# Reading a Helical Surface: A Nanobody Against a HEPN Domain-Containing Protein

The surface to be covered is mostly helical and mixed in character. Greasy and aromatic side chains form its middle, while positive and negative charges sit around them. It belongs to a HEPN domain-containing protein from Bacillota, and the binder is a nanobody, a single antibody domain that makes contact mainly through three loops, CDR1, CDR2 and CDR3. The structures and the effects on binding described here are all computed, plausible estimates from a model rather than measurements.

Target sequence: MNYWLDMGEYDLNTAKAMLDTKRYLYVGFMCHQVIEKMLKGSYVSQKEEVPPYTHNLAYLAELTGLTEEFTEDQRAFIRELRPLNIETRYPENKERIMQALDNEKCLEIYSKTKELSEWIQKRLRS

Starting binder sequence: EVQLVESGGGTVQPGGSLRLSCEVSGTFINIVLLGWDRQAPGKQRELVATIFINGITDYADSVKGRFAISRDKDKNTVYLEMNNLKPEDTAVYYCDVIYFNLIRRKAETSWGQGTQVTVSS

Predicted starting complex, target first:
Amino acid sequence: MNYWLDMGEYDLNTAKAMLDTKRYLYVGFMCHQVIEKMLKGSYVSQKEEVPPYTHNLAYLAELTGLTEEFTEDQRAFIRELRPLNIETRYPENKERIMQALDNEKCLEIYSKTKELSEWIQKRLRS
Amino acid sequence: EVQLVESGGGTVQPGGSLRLSCEVSGTFINIVLLGWDRQAPGKQRELVATIFINGITDYADSVKGRFAISRDKDKNTVYLEMNNLKPEDTAVYYCDVIYFNLIRRKAETSWGQGTQVTVSS
């Protein structure tokens, strides 16, 4: 539980450093990792079990019951993050992501990631 | 504290090759990303190449296909192999790092003093 939340805060901090140094490809990736870890932290908090080995944010949100509590904007953001999980050596998807990510877009993604992360964490403390 | 030591710069003719290396040292840190920037006289500093801890790389358009970044998994050393060098590649090359400071629990950035690369006929 707290392990996953600590790692998510680690990744959020890292995303900020990548944004400040204009490494926009990595901002998108790190923001995906933040939310994945916050959802896994929610899973552990609720079920006291090891979370599933998955990168699918929508699936994790469903397993934790958070999908039904999300606003439509939050669900749309989860869908927006999905393609940003780049863990491949193949450059095709990377280049399309790089064309979409600029400073303004990365600021938006970072801000939404921070807000959703805080929203999830508050519900775990309630 | 983190220290970065660059080496491998020098003078080479157009079409030549150089290999830069950078050793990163420090305690209580987790390396996240290593990279190379450059600054030519009268120009802005620009990102050249980066390698994320998971191996994902990124390159400036001006060096794609000519430069290759890599790291030694057993050491905190990053390399930049520069091939088919052109006069416009002349610059001071800086190694940089993004790392997580385990004591301050914060992501931090550092860079080295730089190494000169000169490409001249």
């Amino acid at each position: 539980m707290n392990y996953w939340l600590d790692m998510g805060e680690y990744d959020l901090n890292t995303a900020k450093a990548m944004l400040d140094t204009k490494r926009y490809l990595y901002v998108g990736f790190m923001c995906h990792q933040v939310i994945e870890k916050m959802l896994k932290g929610s899973y552990v908090s609720q079920k006291e079990e090891v979370p599933p080995y998955t990168h699918n944010l929508a699936y994790l949100a469903e397993l934790t019951g958070l999908t039904e509590e999300f606003t439509e904007d939050q669900r749309a953001f989860i869908r927006e993050l999905r393609p940003l999980n780049i863990e491949t050596r193949y450059p095709e998807n990377k280049e399309r992501i790089m064309q979409a990510l600029d400073n303004e877009k990365c600021l938006e993604i970072y801000s939404k990631t921070k807000e959703l992360s805080e929203w999830i964490q508050k519900r775990l403390r309630s | 504290e983190v220290q970065l030591v660059e080496s491998g710069g020098g003078t080479v003719q157009p079409g030549g090759s150089l290999r830069l290396s950078c050793e990163v040292s420090g305690t209580f840190i987790n390396i996240v990303l290593l990279g190379w920037d450059r600054q030519a006289p009268g120009k802005q500093r620009e990102l050249v190449a980066t390698i994320f801890i998971n191996g994902i790389t990124d390159y400036a358009d001006s060096v794609k296909g000519r430069f290759a970044i890599s790291r030694d998994k057993d050491k905190n050393t990053v390399y930049l192999e520069m091939n088919n060098l052109k006069p416009e590649d002349t610059a001071v090359y800086y190694c940089d790092v993004i790392y997580f400071n385990l004591i301050r629990r914060k992501a931090e950035t550092s860079w080295g003093q730089g190494t000169q690369v000169t490409v001249s006929s």

Numbering runs sequentially along each chain. On the target, Leu25, Tyr26, Phe29, Met30 and Met98 form a greasy area that faces CDR2, with Ile86 beside it and Lys94 and Glu95 nearby. Ala17, Met18 and Arg23 face CDR3, as do Tyr10 and Asn13 further along.

In the starting binder, Phe52 and Asp58 of CDR2 lie against the greasy area, and Ile56 touches Tyr26 and Ile86. In CDR3, Ile98 packs against Ala17 and Met18, Asp96 forms a salt bridge with Arg23, and Phe100 reaches Tyr10 and Asn13. Leu33 of CDR1 adds contacts with Met18, Arg23 and Tyr26.

## 1. Position 52

Problem: Phe52, in CDR2, is already aromatic. What happens with a larger aromatic, Phe52Trp?

Solution: The candidate ranks worse, so the starting design remains the running best. Trp52 touches the same target residues as Phe52 did: Met18, Tyr26, Phe29 and Met30. Elsewhere, the binder's Asp58 loses Leu25, and its Asp61 comes close to the target's Glu95, a like charge. The extra bulk probably buys nothing here.

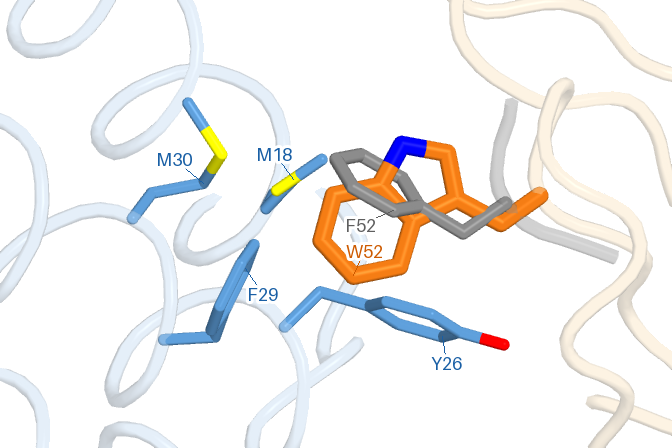
Phe52Trp, with the old side chain in gray, the new one in orange and the target's Met18, Tyr26, Phe29 and Met30 in blue. Each close-up shows one of several predicted models, with close polar atoms joined by dashes; some don't hold up in repeat predictions, and the text doesn't count them.

## 2. Positions 58 and 98

Problem: Two mutations arrive together, Asp58Tyr in CDR2 and Ile98Lys in CDR3. One removes a charge and the other adds one. Does the pair help?

Solution: It ranks far worse and is dropped. Asp58 had touched Leu25, Tyr26 and Met98, and Ile98 had touched Ala17, Met18 and Arg23, but the model no longer places the binder with any certainty. A charged lysine probably suits the greasy spot under Ile98 poorly, though the pair cannot be separated.

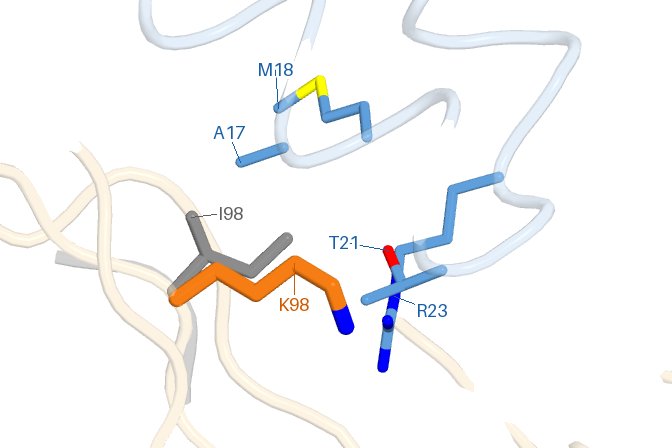
Ile98Lys, laid onto the earlier design's pose, near the target's Ala17, Met18, Thr21 and Arg23.

## 3. Positions 52 and 107

Problem: Phe52Met swaps a ring for a flexible chain in CDR2, while Ala107Trp puts a very large side chain in CDR3. How does the running best respond?

Solution: The modelled interaction gets much weaker, and the running best stays. Phe52 had packed against Met18, Tyr26, Phe29 and Met30, and Ala107 had met Asn13 partly through a backbone hydrogen bond. Neither new residue has a dependable position. Tryptophan may simply be too big beside Asn13, but either mutation could be responsible.

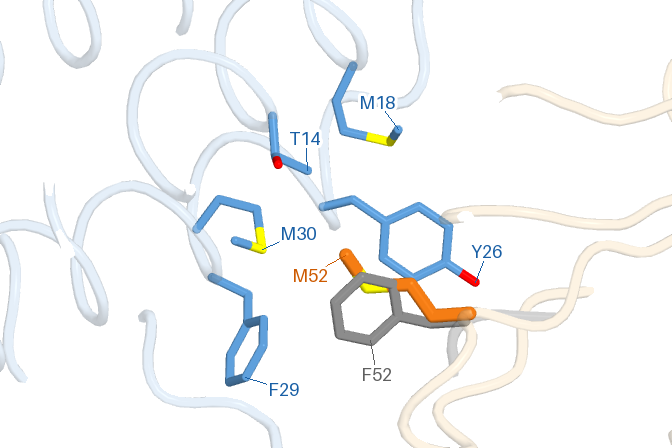
Phe52Met near the target's Thr14, Met18, Tyr26, Phe29 and Met30.

## 4. Positions 33 and 105

Problem: Leu33Arg brings a positive charge into CDR1, and Arg105Leu takes one out of CDR3. Is this a fair exchange?

Solution: No, the candidate ranks far worse and is not kept. Leu33 had packed on Met18, Arg23 and Tyr26, whereas Arg105 had only grazed Asp6 and Asn13. The new arrangement is too uncertain to read. One likely problem is that Arg33 would bring a like charge towards the target's Arg23.

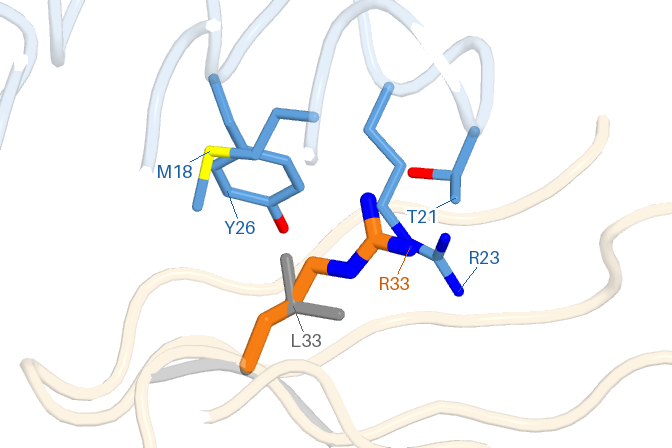
Leu33Arg, laid onto the earlier design's pose, near the target's Met18, Thr21, Arg23 and Tyr26.

## 5. Positions 100 and 109

Problem: Both mutations trim CDR3, Phe100Leu losing a ring and Thr109Ser a methyl group. Can the loop afford it?

Solution: The pair ranks worse, leaving the running best in place. Leu100 keeps Tyr10 but loses Asn13, while position 109 still makes only a marginal contact with Thr21. Arg105 gains a salt bridge with Asp6 and contacts with Tyr10, yet Ala107 loses its backbone hydrogen bond to Asn13 and Asp58 loses Leu25. That lost hydrogen bond may matter, but the two mutations remain entangled.

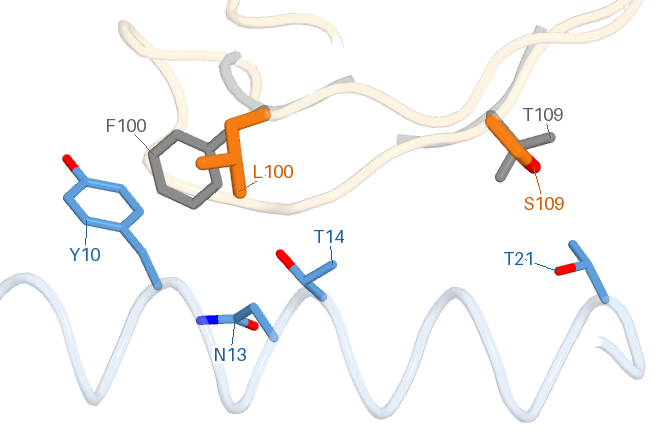
Phe100Leu and Thr109Ser near the target's Tyr10, Asn13, Thr14 and Thr21.

## 6. Position 51

Problem: Ile51, in CDR2, sits at the margin of the interface. What does a small polar residue do there, as in Ile51Ser?

Solution: Very little: the candidate ranks about level, and the running best is retained. Ile51 had only a faint contact with Tyr26, and Ser51 has no lasting one. Around it, Ile98 gains Thr21 and Arg105 gains a salt bridge with Asp6, while Ile56 loses its backbone hydrogen bond to Tyr26 and Asp58 loses Leu25. A side chain that contributes little probably has little to lose.

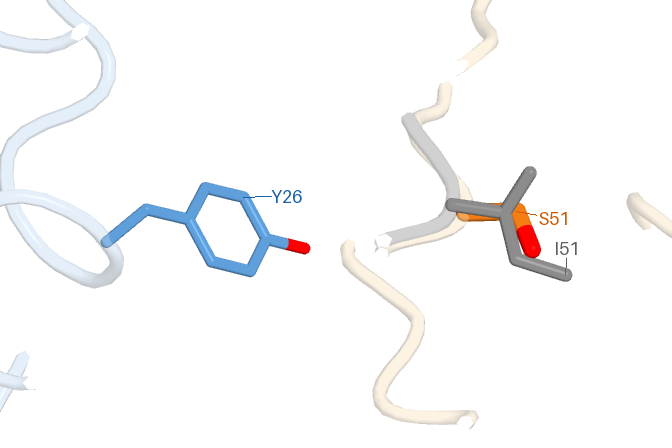
Ile51Ser near the target's Tyr26.

## 7. Position 58

Problem: Asp58 carries a negative charge at the greasy area. What if a large aromatic replaces it, in Asp58Trp alone?

Solution: The candidate ranks better and becomes the new running best. Trp58 keeps all three of Asp58's neighbours, Leu25, Tyr26 and Met98, and its backbone adds a hydrogen bond to Tyr26. A broad aromatic side chain is likely a better match than a charged one for these greasy partners.

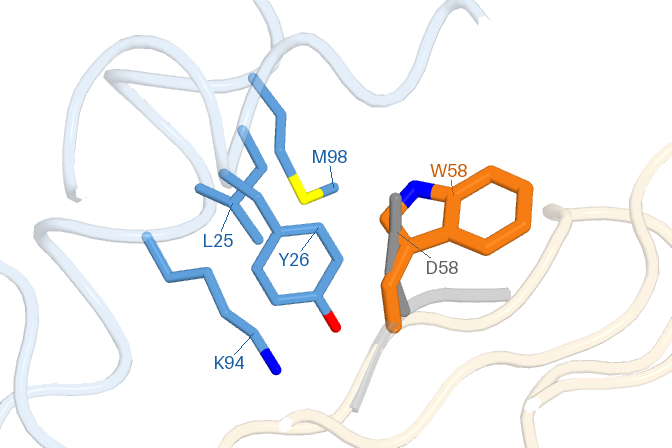
Asp58Trp near the target's Leu25, Tyr26, Lys94 and Met98.

## 8. Positions 98 and 106

Problem: Ile98Glu puts a negative charge in CDR3, and Lys106Asn removes a positive one nearby. Could the new charge find a partner in Arg23?

Solution: The modelled interaction gets much weaker, so Trp58 is carried on without these mutations. Ile98 had packed against Ala17, Met18 and Arg23, and Lys106 had scarcely met Asn13. No reliable placement emerges for the new pair. Any attraction to Arg23 probably fails to repay the cost of a charge beside Ala17 and Met18, although Lys106Asn may contribute.

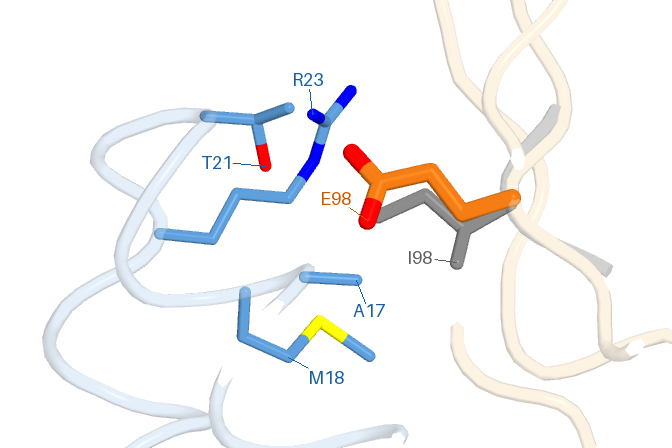
Ile98Glu, laid onto the earlier design's pose, near the target's Ala17, Met18, Thr21 and Arg23.

## 9. Positions 96 and 98

Problem: Asp96Glu keeps the charge but lengthens the side chain, and Ile98Thr makes its position smaller and more polar. Are these gentle changes tolerated?

Solution: They are not; the candidate ranks far worse and is set aside. Before, Asp96 had its salt bridge with Arg23, and Ile98 its packing on Ala17, Met18 and Arg23. Afterwards the pose is too doubtful to assign contacts. Threonine offers less greasy surface than isoleucine, which may hurt, but the longer acid could be at fault too.

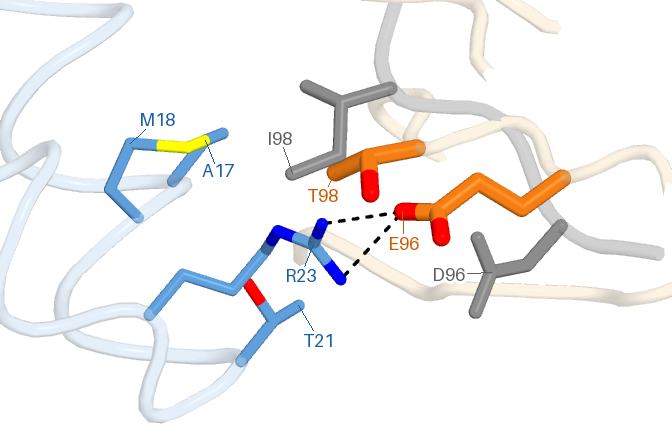
Ile98Thr and Asp96Glu near the target's Ala17, Met18, Thr21 and Arg23.

## 10. Positions 50 and 96

Problem: Thr50Ser trims a CDR2 side chain but keeps its hydroxyl, while Asp96Asn removes a CDR3 charge. What becomes of the modelled interaction?

Solution: It gets stronger, and both mutations join the running best. Ser50 keeps the hydrogen bond and packing that Thr50 had with Tyr26, and adds a backbone hydrogen bond. Asn96 exchanges the salt bridge with Arg23 for a hydrogen bond, as the binder's Asp37 forms its own salt bridge there. Thr109 also gains Thr21, while Ile98 loses Arg23. With Asp37 supplying the opposite charge, a neutral residue at 96 may suffice, but credit belongs to the pair.

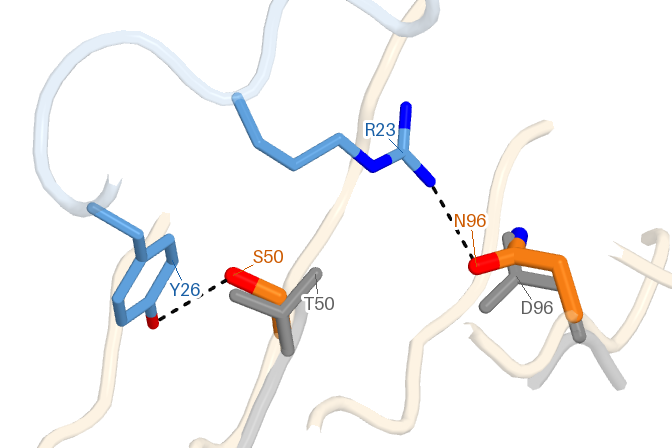
Thr50Ser and Asp96Asn near the target's Arg23 and Tyr26.

## 11. Position 96

Problem: Asn96 is now neutral and polar. Does a smaller polar residue serve as well, in Asn96Ser?

Solution: About equally well, so there is no reason to replace the running best. Ser96 keeps the hydrogen bond to Arg23 that Asn96 made. Retaining a polar partner for Arg23 probably matters more here than the exact side chain.

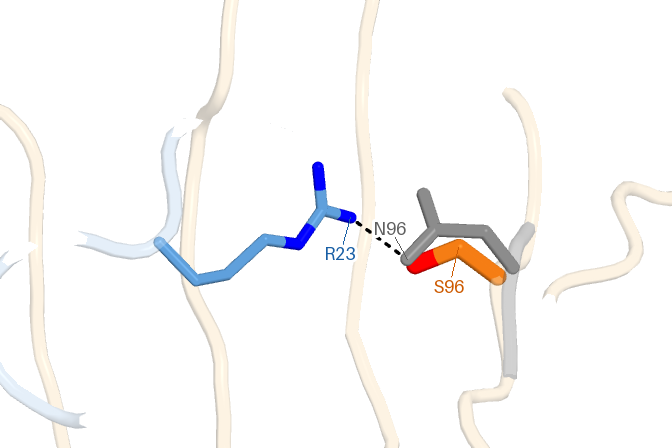
Asn96Ser near the target's Arg23.

## 12. Positions 52 and 56

Problem: Phe52Met and Ile56Leu both reshape CDR2 without adding polarity. Does the greasy area accept the new shapes?

Solution: It does: the candidate ranks better and is the new running best. Met52 keeps Tyr26, Phe29 and Met30 but gives up Met18. Ile56 had packed on Ile86 alone, whereas Leu56 also packs on Leu25 and Tyr26 and keeps the backbone hydrogen bond to Tyr26. The added greasy contact at 56 is a plausible source of the gain, though the two mutations were not tested apart.

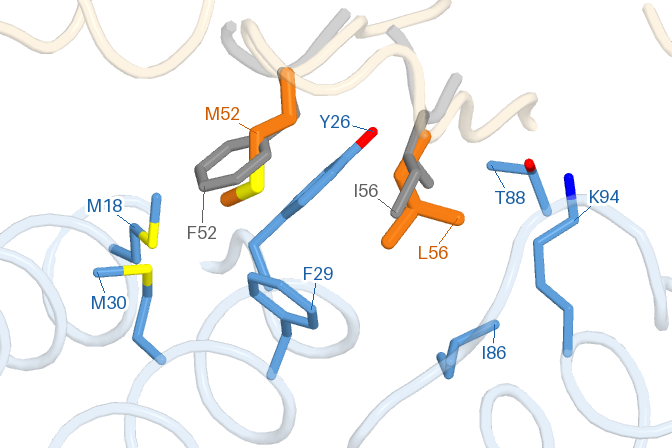
Ile56Leu and Phe52Met near the target's Met18, Tyr26, Phe29, Met30, Ile86, Thr88 and Lys94.

## 13. Positions 55 and 56

Problem: Gly55Ser and Leu56Gln make the tip of CDR2 more polar. Can new hydrogen bonds pay for that?

Solution: Not enough, it seems, since the pair ranks worse and the running best holds. Gln56 gains a side-chain hydrogen bond to the backbone of Ile86 and keeps its own backbone bond to Tyr26, but its packing shrinks to Ile86, without Leu25 and Tyr26. Gly55's slight contact with Thr88 also fades. The lost greasy packing probably outweighs the new bond.

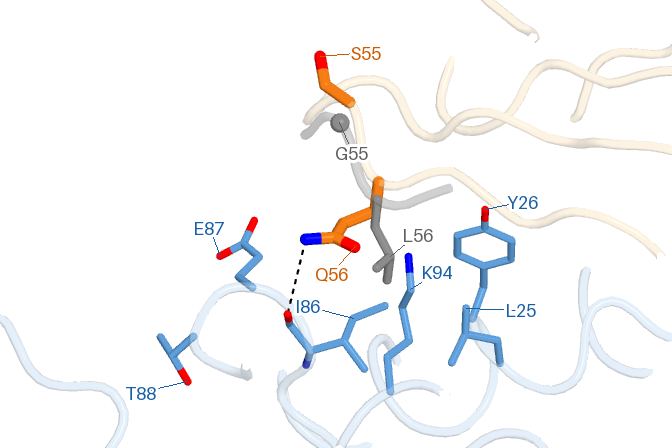
Leu56Gln and Gly55Ser near the target's Leu25, Tyr26, Ile86, Glu87, Thr88 and Lys94.

## 14. Position 56

Problem: Leu56Tyr offers a ring and a hydroxyl at the same CDR2 position. Does the extra size find use?

Solution: The modelled interaction gets weaker, and Leu56 stays. Tyr56 keeps the backbone hydrogen bond to Tyr26 and the packing on Ile86, and it adds Glu87, but it loses its packing on Leu25 and Tyr26. A bulky ring is probably a poorer fit to those two than compact leucine.

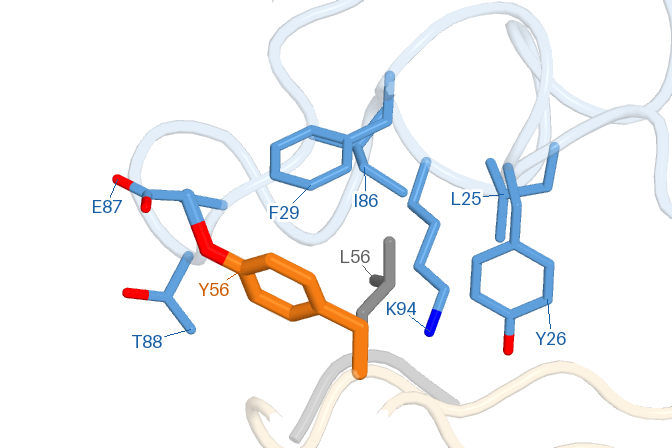
Leu56Tyr near the target's Leu25, Tyr26, Phe29, Ile86, Glu87, Thr88 and Lys94.

## 15. Position 100

Problem: Phe100, in CDR3, gives way to a flexible greasy chain in Phe100Met. Is the ring needed?

Solution: Apparently not, for the candidate ranks about the same, although it does not displace the running best. Phe100 touches Tyr10 and Asn13; Met100 keeps only Tyr10. Staying greasy against Tyr10 may be enough.

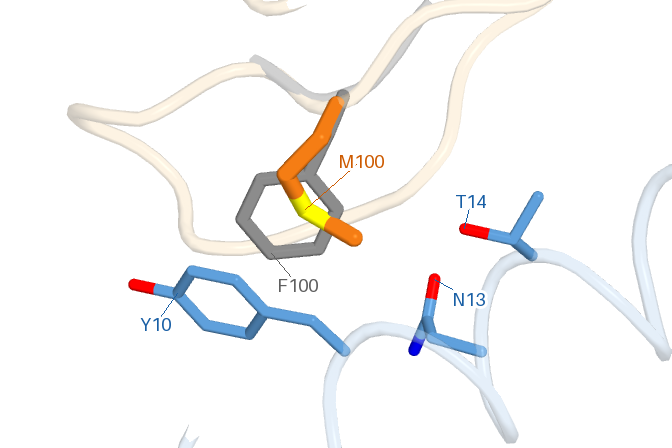
Phe100Met near the target's Tyr10, Asn13 and Thr14.

## 16. Positions 56 and 100

Problem: Leu56Phe adds a ring in CDR2, while Phe100Ser removes one from CDR3. How does the exchange turn out?

Solution: It ranks far worse, and neither mutation is kept. Phe56 retains the backbone hydrogen bond to Tyr26 and the contact with Ile86, and gains Glu87, but loses its packing on Leu25 and Tyr26. Ser100 still meets Tyr10 but not Asn13. A small polar serine gives Tyr10 little greasy surface, which may add to the loss at 56; the shares are unknown.

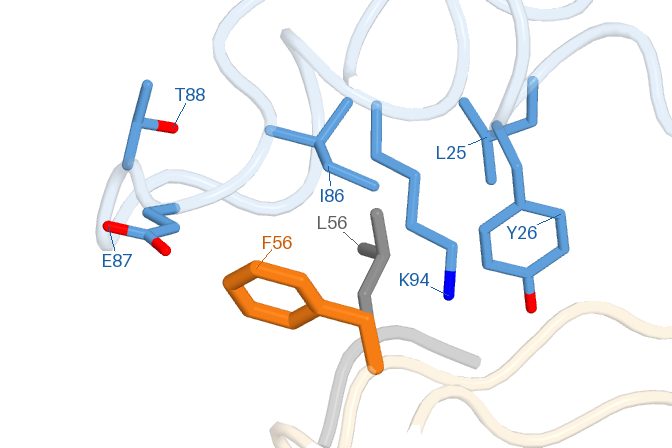
Leu56Phe near the target's Leu25, Tyr26, Ile86, Glu87, Thr88 and Lys94.

## 17. Positions 33 and 57

Problem: Leu33Met, in CDR1, and Thr57Ile, in CDR2, both stay uncharged. Does the running best absorb them?

Solution: No, the pair ranks far worse and is rejected. Yet Met33 still packs on Met18, Arg23 and Tyr26, and Ile57 keeps the backbone hydrogen bond to Lys94. The one listed loss is Ala107's packing on Thr14. These contacts do not explain so large a drop, nor show which mutation causes it.

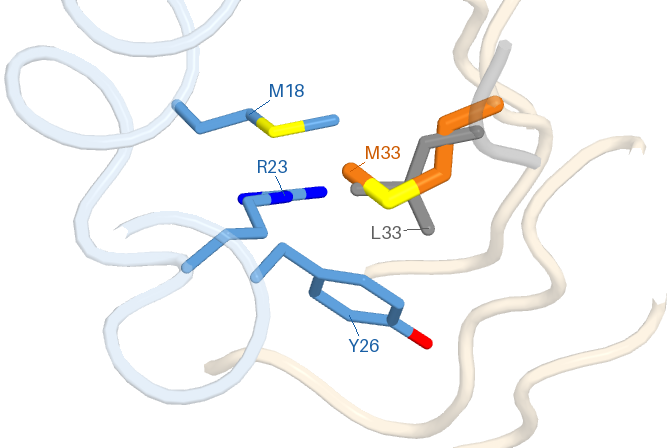
Leu33Met near the target's Met18, Arg23 and Tyr26.

## The overall best

The best design is the running best reached with Phe52Met and Ile56Leu. It also carries Asp58Trp, Thr50Ser and Asp96Asn, and it ranks far better than the starting binder, with a confidently modelled interface.

Final binder sequence: EVQLVESGGGTVQPGGSLRLSCEVSGTFINIVLLGWDRQAPGKQRELVASIMINGLTWYADSVKGRFAISRDKDKNTVYLEMNNLKPEDTAVYYCNVIYFNLIRRKAETSWGQGTQVTVSS

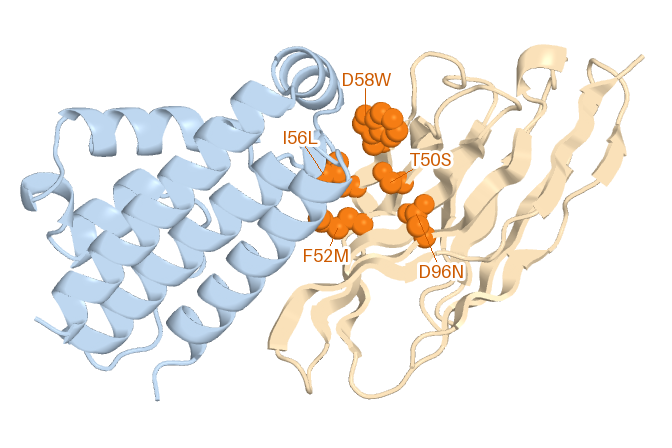
The whole final complex, with the target in pale blue, the binder in pale orange and the side chains that differ from the start as orange spheres.

## What this target wants from a binder

The predictions favor a greasy CDR2 against Leu25, Tyr26, Phe29, Met30 and Met98. Position 58 favors tryptophan over aspartate, the clearest lesson because that mutation was tried alone. Position 56 favors leucine: tyrosine does worse by itself, and glutamine and phenylalanine do worse in pairs. At 52, methionine is favored only alongside Leu56, while tryptophan alone is a step down. Ser50, small and able to hydrogen-bond with Tyr26, arrived with Asn96, so its own share is open.

Arg23 wants polar or negative company. Asp37 supplies the charge in the final model, and asparagine or serine at 96 serves about equally well. In CDR3, keep Ile98 on Ala17 and Met18, since lysine, glutamate and threonine there all appear in failed pairs. Position 100 accepts phenylalanine or methionine against Tyr10, while leucine and serine fare worse in pairs.

Avoid charge in the greasy patches and needless bulk at 52 and 56. Be wary, with less certainty, of altering Leu33, Thr57 or Ala107, whose mutations were tried only in pairs that failed.